Shaping a minibinder for a DUF4259 protein from Crossiella

A lone arginine stands out in the binding site of this DUF4259 domain-containing protein from Crossiella, among small or nonpolar helical residues and an acidic loop. The binder has 79 residues. All structures and binding outcomes here come from computation, not measurement.

The target, possibly one domain of the protein: MMPLFQETPTPELAAAGLRLSIAPPERTPLWAAHWLTEDLDGTDLRLLAGMSGQDLDEVRAVLPWALAEAGAPEPEPELGAAARVVFTALARACADGLATEEQLLHAVDWICRATGYDEAVLAAPLAQVLAVEGEWTGLGGRDRATLRAEIRAAVTAQLDPPG

The starting binder: MSKEEKKSLIALLRNFDDEMRQEVFKHAADILESDDPKPEQLKRIRRVAEALYDGGNIDEEHYEAMATLIDELIYELEN

That arginine is target R46, and the acidic loop includes target E38, D39 and D41. Binder helix 2 lies against target L30, A33 and H34, while helix 3 reaches target L36, T37, A49 and the loop. Each step makes replacements in the baseline, the best design so far, and is judged against it. Residues belong to the binder unless marked as the target's.

Q: In step 1, what does E23→Y/G55→N do?

A: It is predicted to be damaging. E23 in helix 2 rests on target H34, and G55 in helix 3 grazes target G50. Both replacements add bulk, but the variant has no reliable pose, so crowding is only a guess.

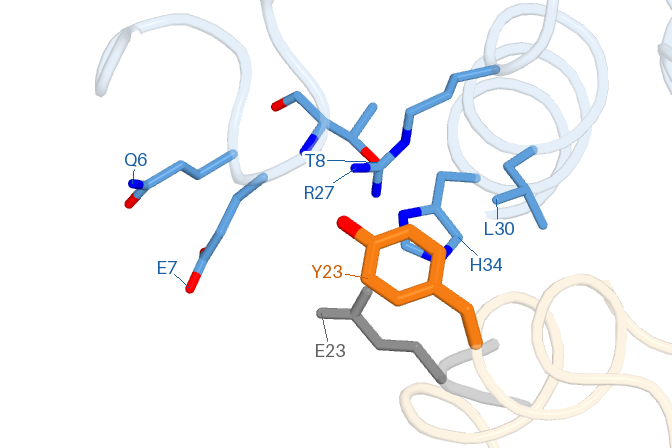
E23→Y near target L30 and H34, with the old side chain gray, the new one orange and target residues blue. In every panel, a dashed line is a polar contact in that particular model; the text goes by what most predictions agree on, which may be fewer bonds.

Q: How does V24→S/R44→H fare in step 2?

A: The pair is predicted to be deleterious. V24 covers target A33 and H34, while R44 in helix 3 lies on target T37 and forms a salt bridge with target D39. Serine is less hydrophobic, and histidine is shorter and mostly uncharged. Either could explain why the pose becomes uncertain.

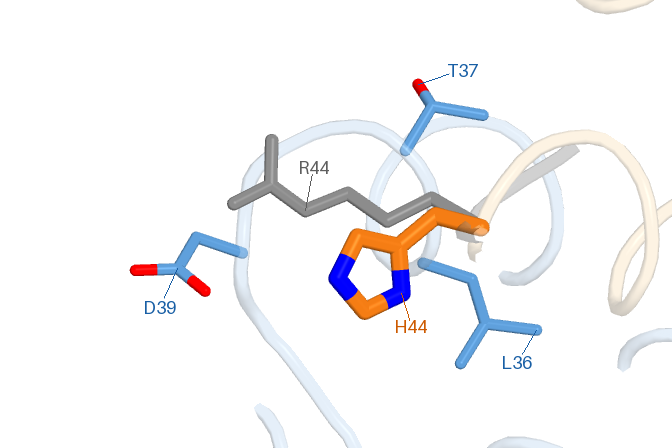
R44→H overlaid on the baseline pose, near target L36, T37 and D39.

Q: Step 3 tries R44→W/N57→H. What follows?

A: A damaging effect is predicted, again without a dependable pose. Tryptophan cannot form the salt bridge to target D39. Histidine may also fit poorly where N57, in a loop, touches target S52 and hydrogen-bonds to the backbone of target G50.

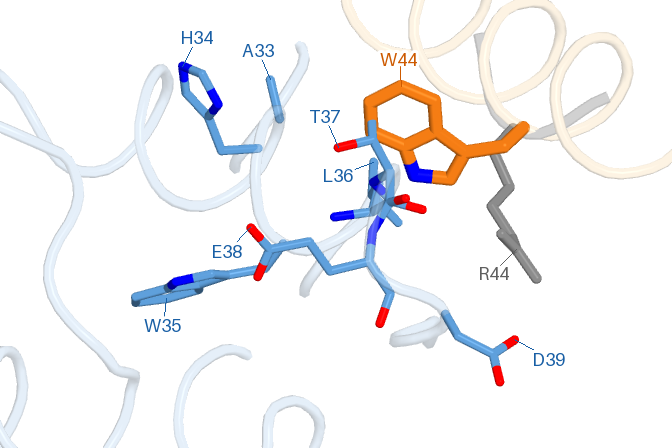
R44→W overlaid on the baseline pose, near target T37, E38 and D39.

Q: What comes of R21→Y/L52→V in step 4?

A: This is predicted to be deleterious. R21 in helix 2 leans on target L30 and hydrogen-bonds to the backbone of target A49 and M51. L52 in helix 3 only brushes target A49 and G50. The variant cannot be placed confidently, leaving the cause open.

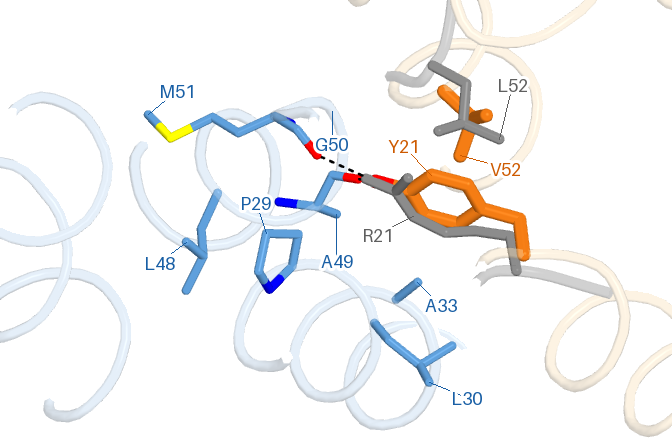
R21→Y/L52→V near target L30, A49 and M51.

Q: And R21→L/L52→T, in step 5?

A: These replacements are predicted to be neutral, and the baseline stays. L21 keeps contact with target L30 but loses the hydrogen bonds, while T52 skims the surface. The pose shifts: N57 leaves target G50 and S52, and M20 meets target R27. Gains and losses may cancel.

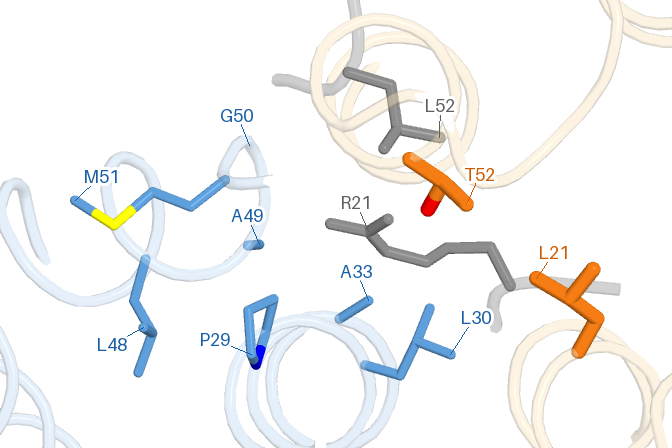
R21→L/L52→T near target L30, A33 and A49.

Q: What is the effect of M20→F/N57→K in step 6?

A: It is predicted to be damaging, and no clear pose emerges. M20 in helix 2 fits against target L30 and S52, where a rigid ring may adapt less well. Lysine, meanwhile, replaces the amide that bonds to target G50.

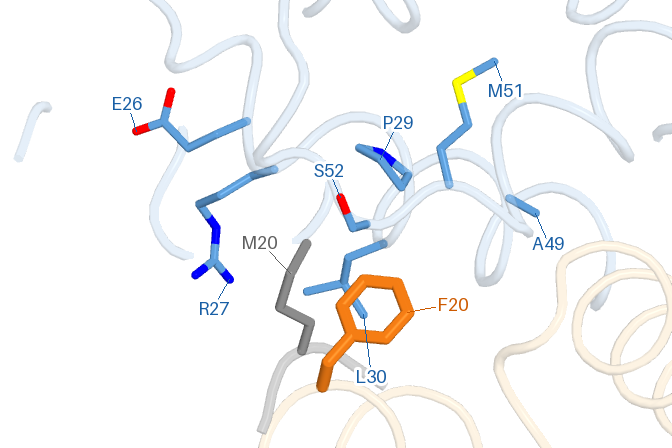
M20→F near target P29, L30 and S52.

Q: Where does V48→A/N57→Q lead in step 7?

A: It is predicted to be strongly advantageous and becomes the baseline. In helix 3, A48 keeps valine's contact with target L36 but gives up target A33. The longer Q57 retains the bond to target G50 and lies along target G50, M51 and S52. Elsewhere, H27 gains a hydrogen bond to target T37. A smaller residue may let the helix settle while glutamine reaches farther, though neither is tested alone.

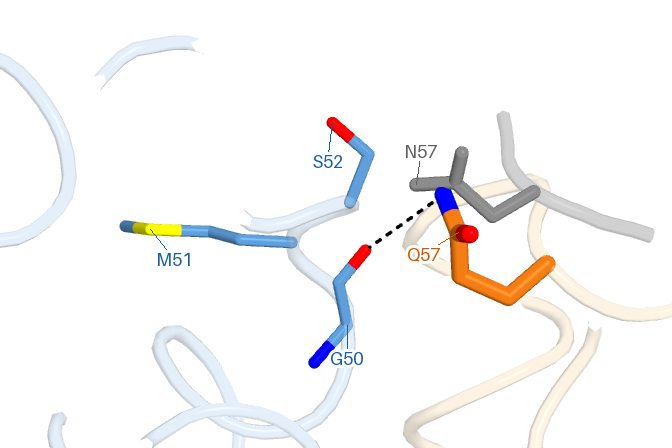
N57→Q beside target G50, M51 and S52.

Q: Step 8 makes R21→Y/A48→V. How does it compare?

A: The prediction is strongly deleterious. Y21 spreads from target L30 onto target P29 and A33, and V48 regains target A33, yet H27 loses target H34 and T37. The added bulk may disturb the fit; extra contacts need not mean a better design.

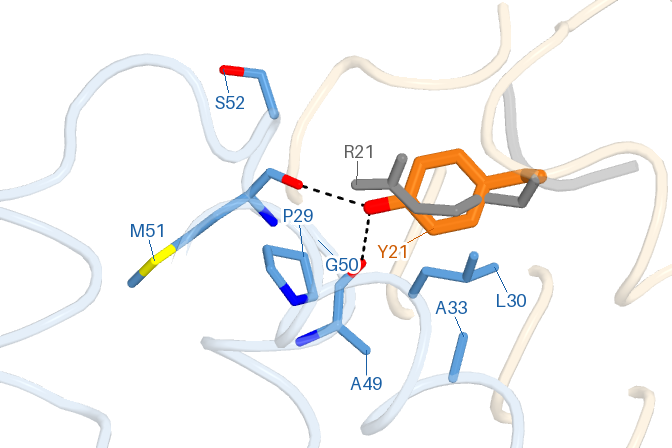
R21→Y near target P29, L30 and A33.

Q: What happens with R44→K/G55→E in step 9?

A: It is predicted to be severely damaging, with no trustworthy pose. R44 lies across target T37, E38 and D39. Lysine keeps the charge but lacks arginine's broad hydrogen-bonding tip, while glutamate adds bulk and charge near target G50. Either may be responsible.

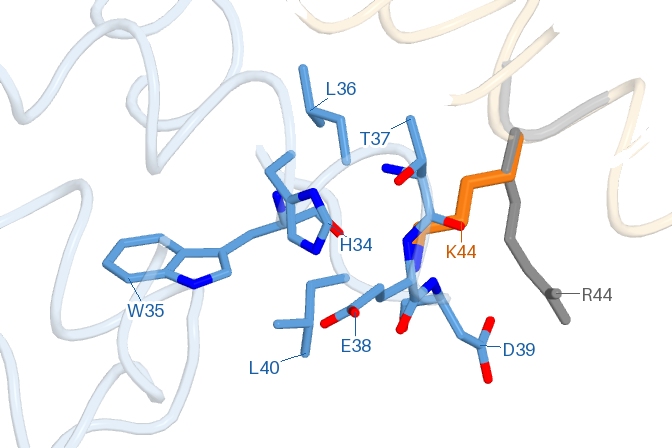
R44→K overlaid on the baseline pose, near target T37, E38 and D39.

Q: How does step 10, E23→L/R47→N, turn out?

A: It is predicted to be deleterious. Position 23, lacking a steady partner in this baseline, gains target L30. R47 in helix 3 forms a salt bridge with target D41 and bonds to the backbone of target L36 and L40. N47 instead hydrogen-bonds to target D41 and R46. Arginine's reach seems worth more, despite the like charge of target R46 nearby.

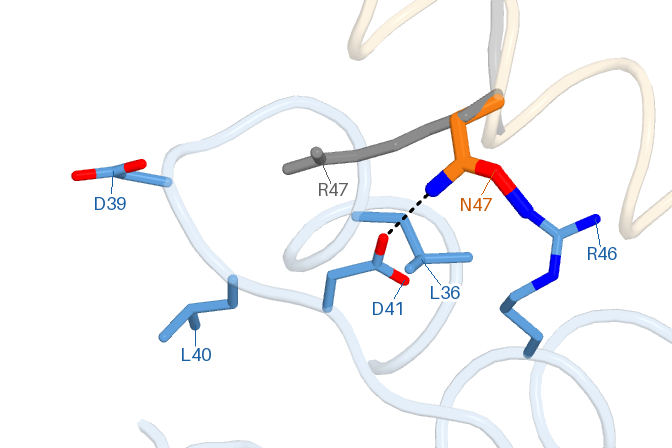
R47→N near target L36, L40, D41 and R46.

Q: What does R21→K/R47→A bring in step 11?

A: A strongly damaging result is predicted. K21 keeps no steady hold on target L30 or M51, and A47 merely grazes target L36 and R46. Alanine can make neither arginine's side-chain hydrogen bonds nor its salt bridge, a plausible part of the cost.

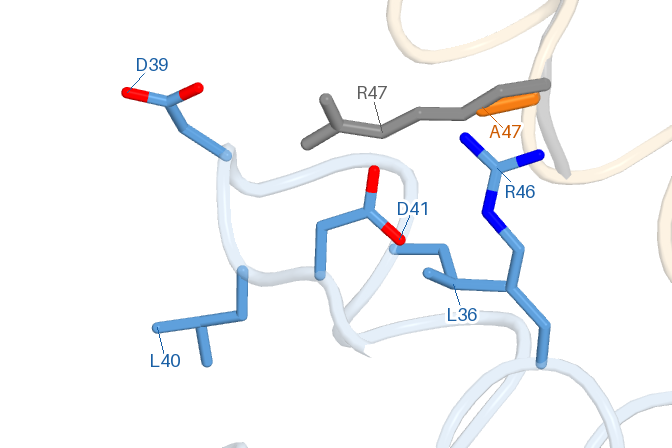
R47→A near target L36, D41 and R46.

Q: In step 12, what is the result of R21→T/I45→Y?

A: The pair is predicted to be highly beneficial and joins A48 and Q57 in the new baseline. T21 gives up target L30 and M51, while in helix 3 Y45 rests on target T37, which isoleucine hardly reaches. E50 gains a salt bridge to target R46 and L52 meets target A49, although H27 loses its contacts and R44 leaves target D39. Helix 3 may sit better, but the credit cannot be divided.

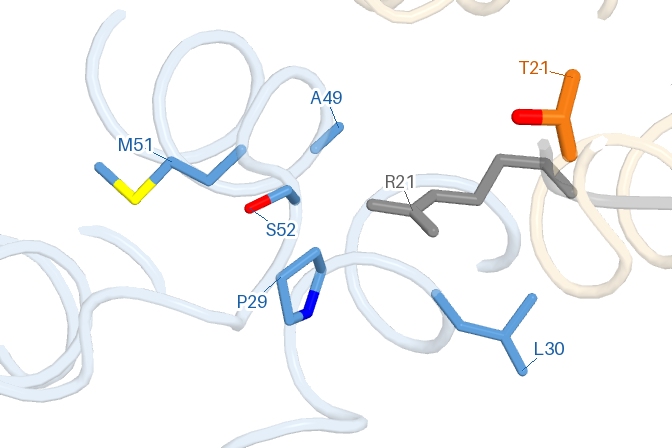
R21→T near target L30, A49 and M51.

Q: How is V24→F/H27→K judged in step 13?

A: It is predicted to be strongly deleterious. F24 loses valine's contact with target A33 and just reaches target T37, while K27 in helix 2 picks up target H34. The E50 salt bridge and the L52 contact disappear, suggesting that the larger ring unsettles the interface.

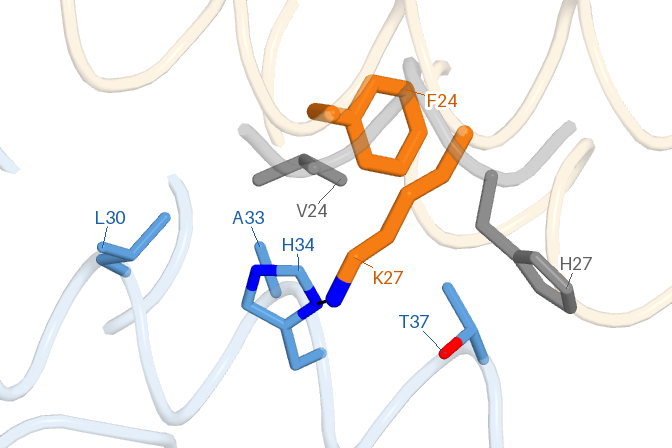
V24→F/H27→K near target A33, H34 and T37.

Q: What about H27→K/T68→D in step 14?

A: This is predicted to be tolerated, without displacing the baseline. Neither position 27 nor position 68, in helix 4, steadily touches the target before or after. That points toward F24 as the main problem in step 13.

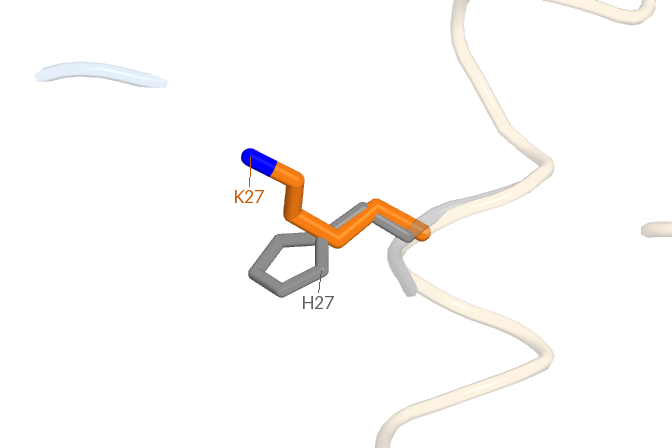
H27→K, with no target residue close enough to draw.

Q: Step 15 introduces E23→P/R44→V. With what effect?

A: It is predicted to be very damaging, and the pose is unresolved. E23 only skims target L30 and H34, but proline can disrupt a helix. Valine is also probably too short to cover target T37 and E38 as R44 does.

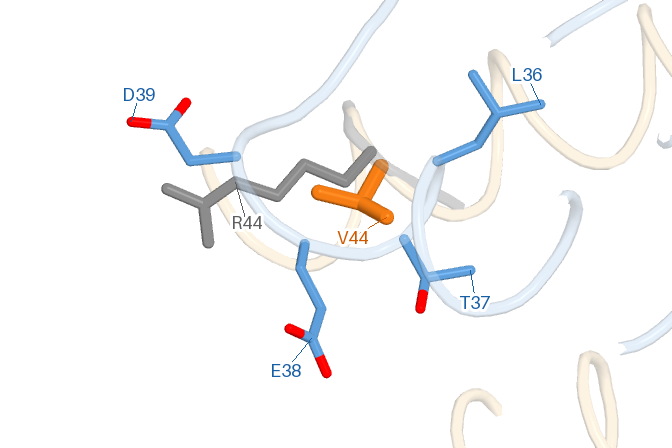
R44→V overlaid on the baseline pose, near target T37 and E38.

Q: What does V24→F/Y45→L yield in step 16?

A: A deleterious outcome is predicted. F24 keeps target A33 this time, but L45 scarcely reaches target T37. The pose shifts, with E19 pairing with target R27, R44 leaving target T37 and E38, and R47 losing its bond to target L36. Both size changes could contribute.

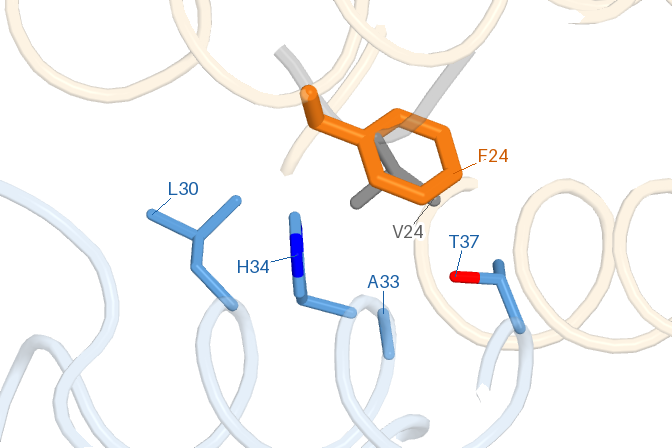
V24→F near target L30, A33 and H34.

Q: How does R44→H/A51→H perform in step 17?

A: It is predicted to be severely deleterious, with no convincing pose. A51 in helix 3 sits against target R46, where a ring may not fit, and histidine may fail to replace R44 over target T37 and E38.

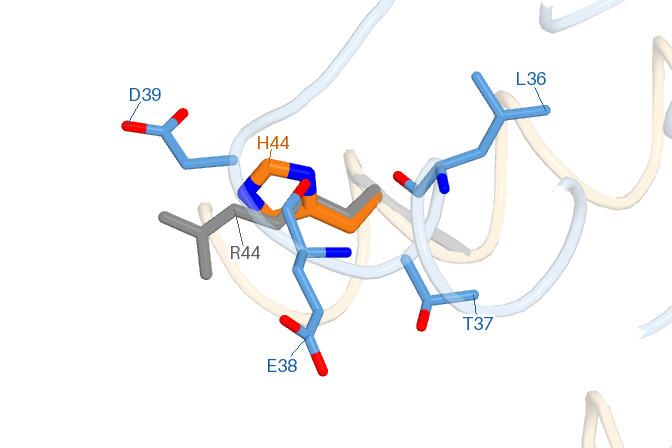
R44→H overlaid on the baseline pose, near target T37 and E38.

Q: What follows from E23→N/R47→G in step 18?

A: The pair is predicted to be strongly damaging. N23 gains a hydrogen bond to target H34, and R44 regains its salt bridge to target D39. However, G47 loses arginine's bonds to the backbone of target L36, E38 and L40, and Q57 leaves target S52. Those losses, and glycine's tendency to loosen helices, probably dominate.

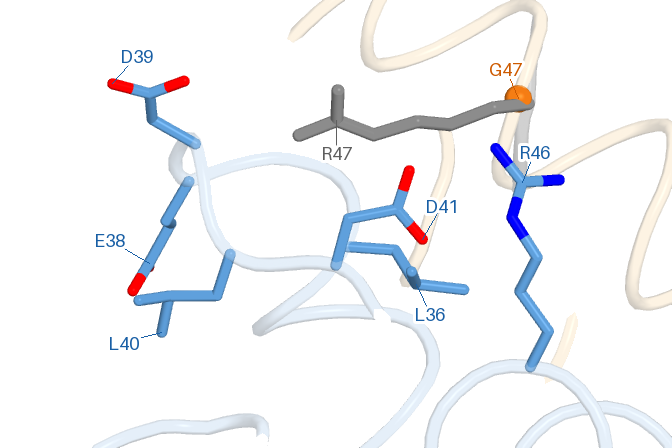
R47→G near target L36, E38, L40 and D41.

The best design overall comes from step 12 and carries R21→T/I45→Y/V48→A/N57→Q. Its modelled interface is confident, and it is predicted to be far better than the start.

Final binder: MSKEEKKSLIALLRNFDDEMTQEVFKHAADILESDDPKPEQLKRYRRAAEALYDGGQIDEEHYEAMATLIDELIYELEN

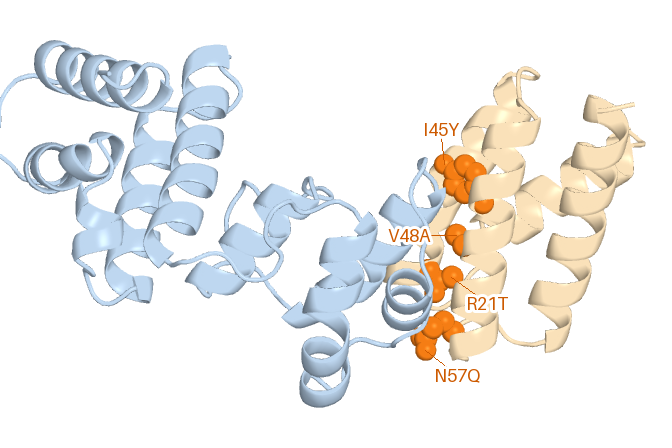
The final complex, with the target pale blue, the binder pale orange and side chains that differ from the start as orange spheres.

The predictions favor a binder that grips this target mainly through helix 3. They favor arginine at 47 to hydrogen-bond with the backbone of target L36, E38 and L40, and arginine at 44 over target T37 and E38. Tyrosine at 45 covers target T37, small alanines at 48 and 51 appear to leave room for a close fit, E50 pairs with target R46, and L52 meets target A49. Glutamine at 57 supplies a long amide that bonds to the backbone of target G50.

On helix 2, the predictions favor moderately sized nonpolar residues, M20 on target P29 and L30 and V24 on target A33, while position 21 needs no steady contact. They weigh against replacing arginine 44 or 47, placing rings at 20, 21, 24 or 51, enlarging G55, and putting proline at 23. Because every replacement comes with a partner, these single-position preferences remain inferences.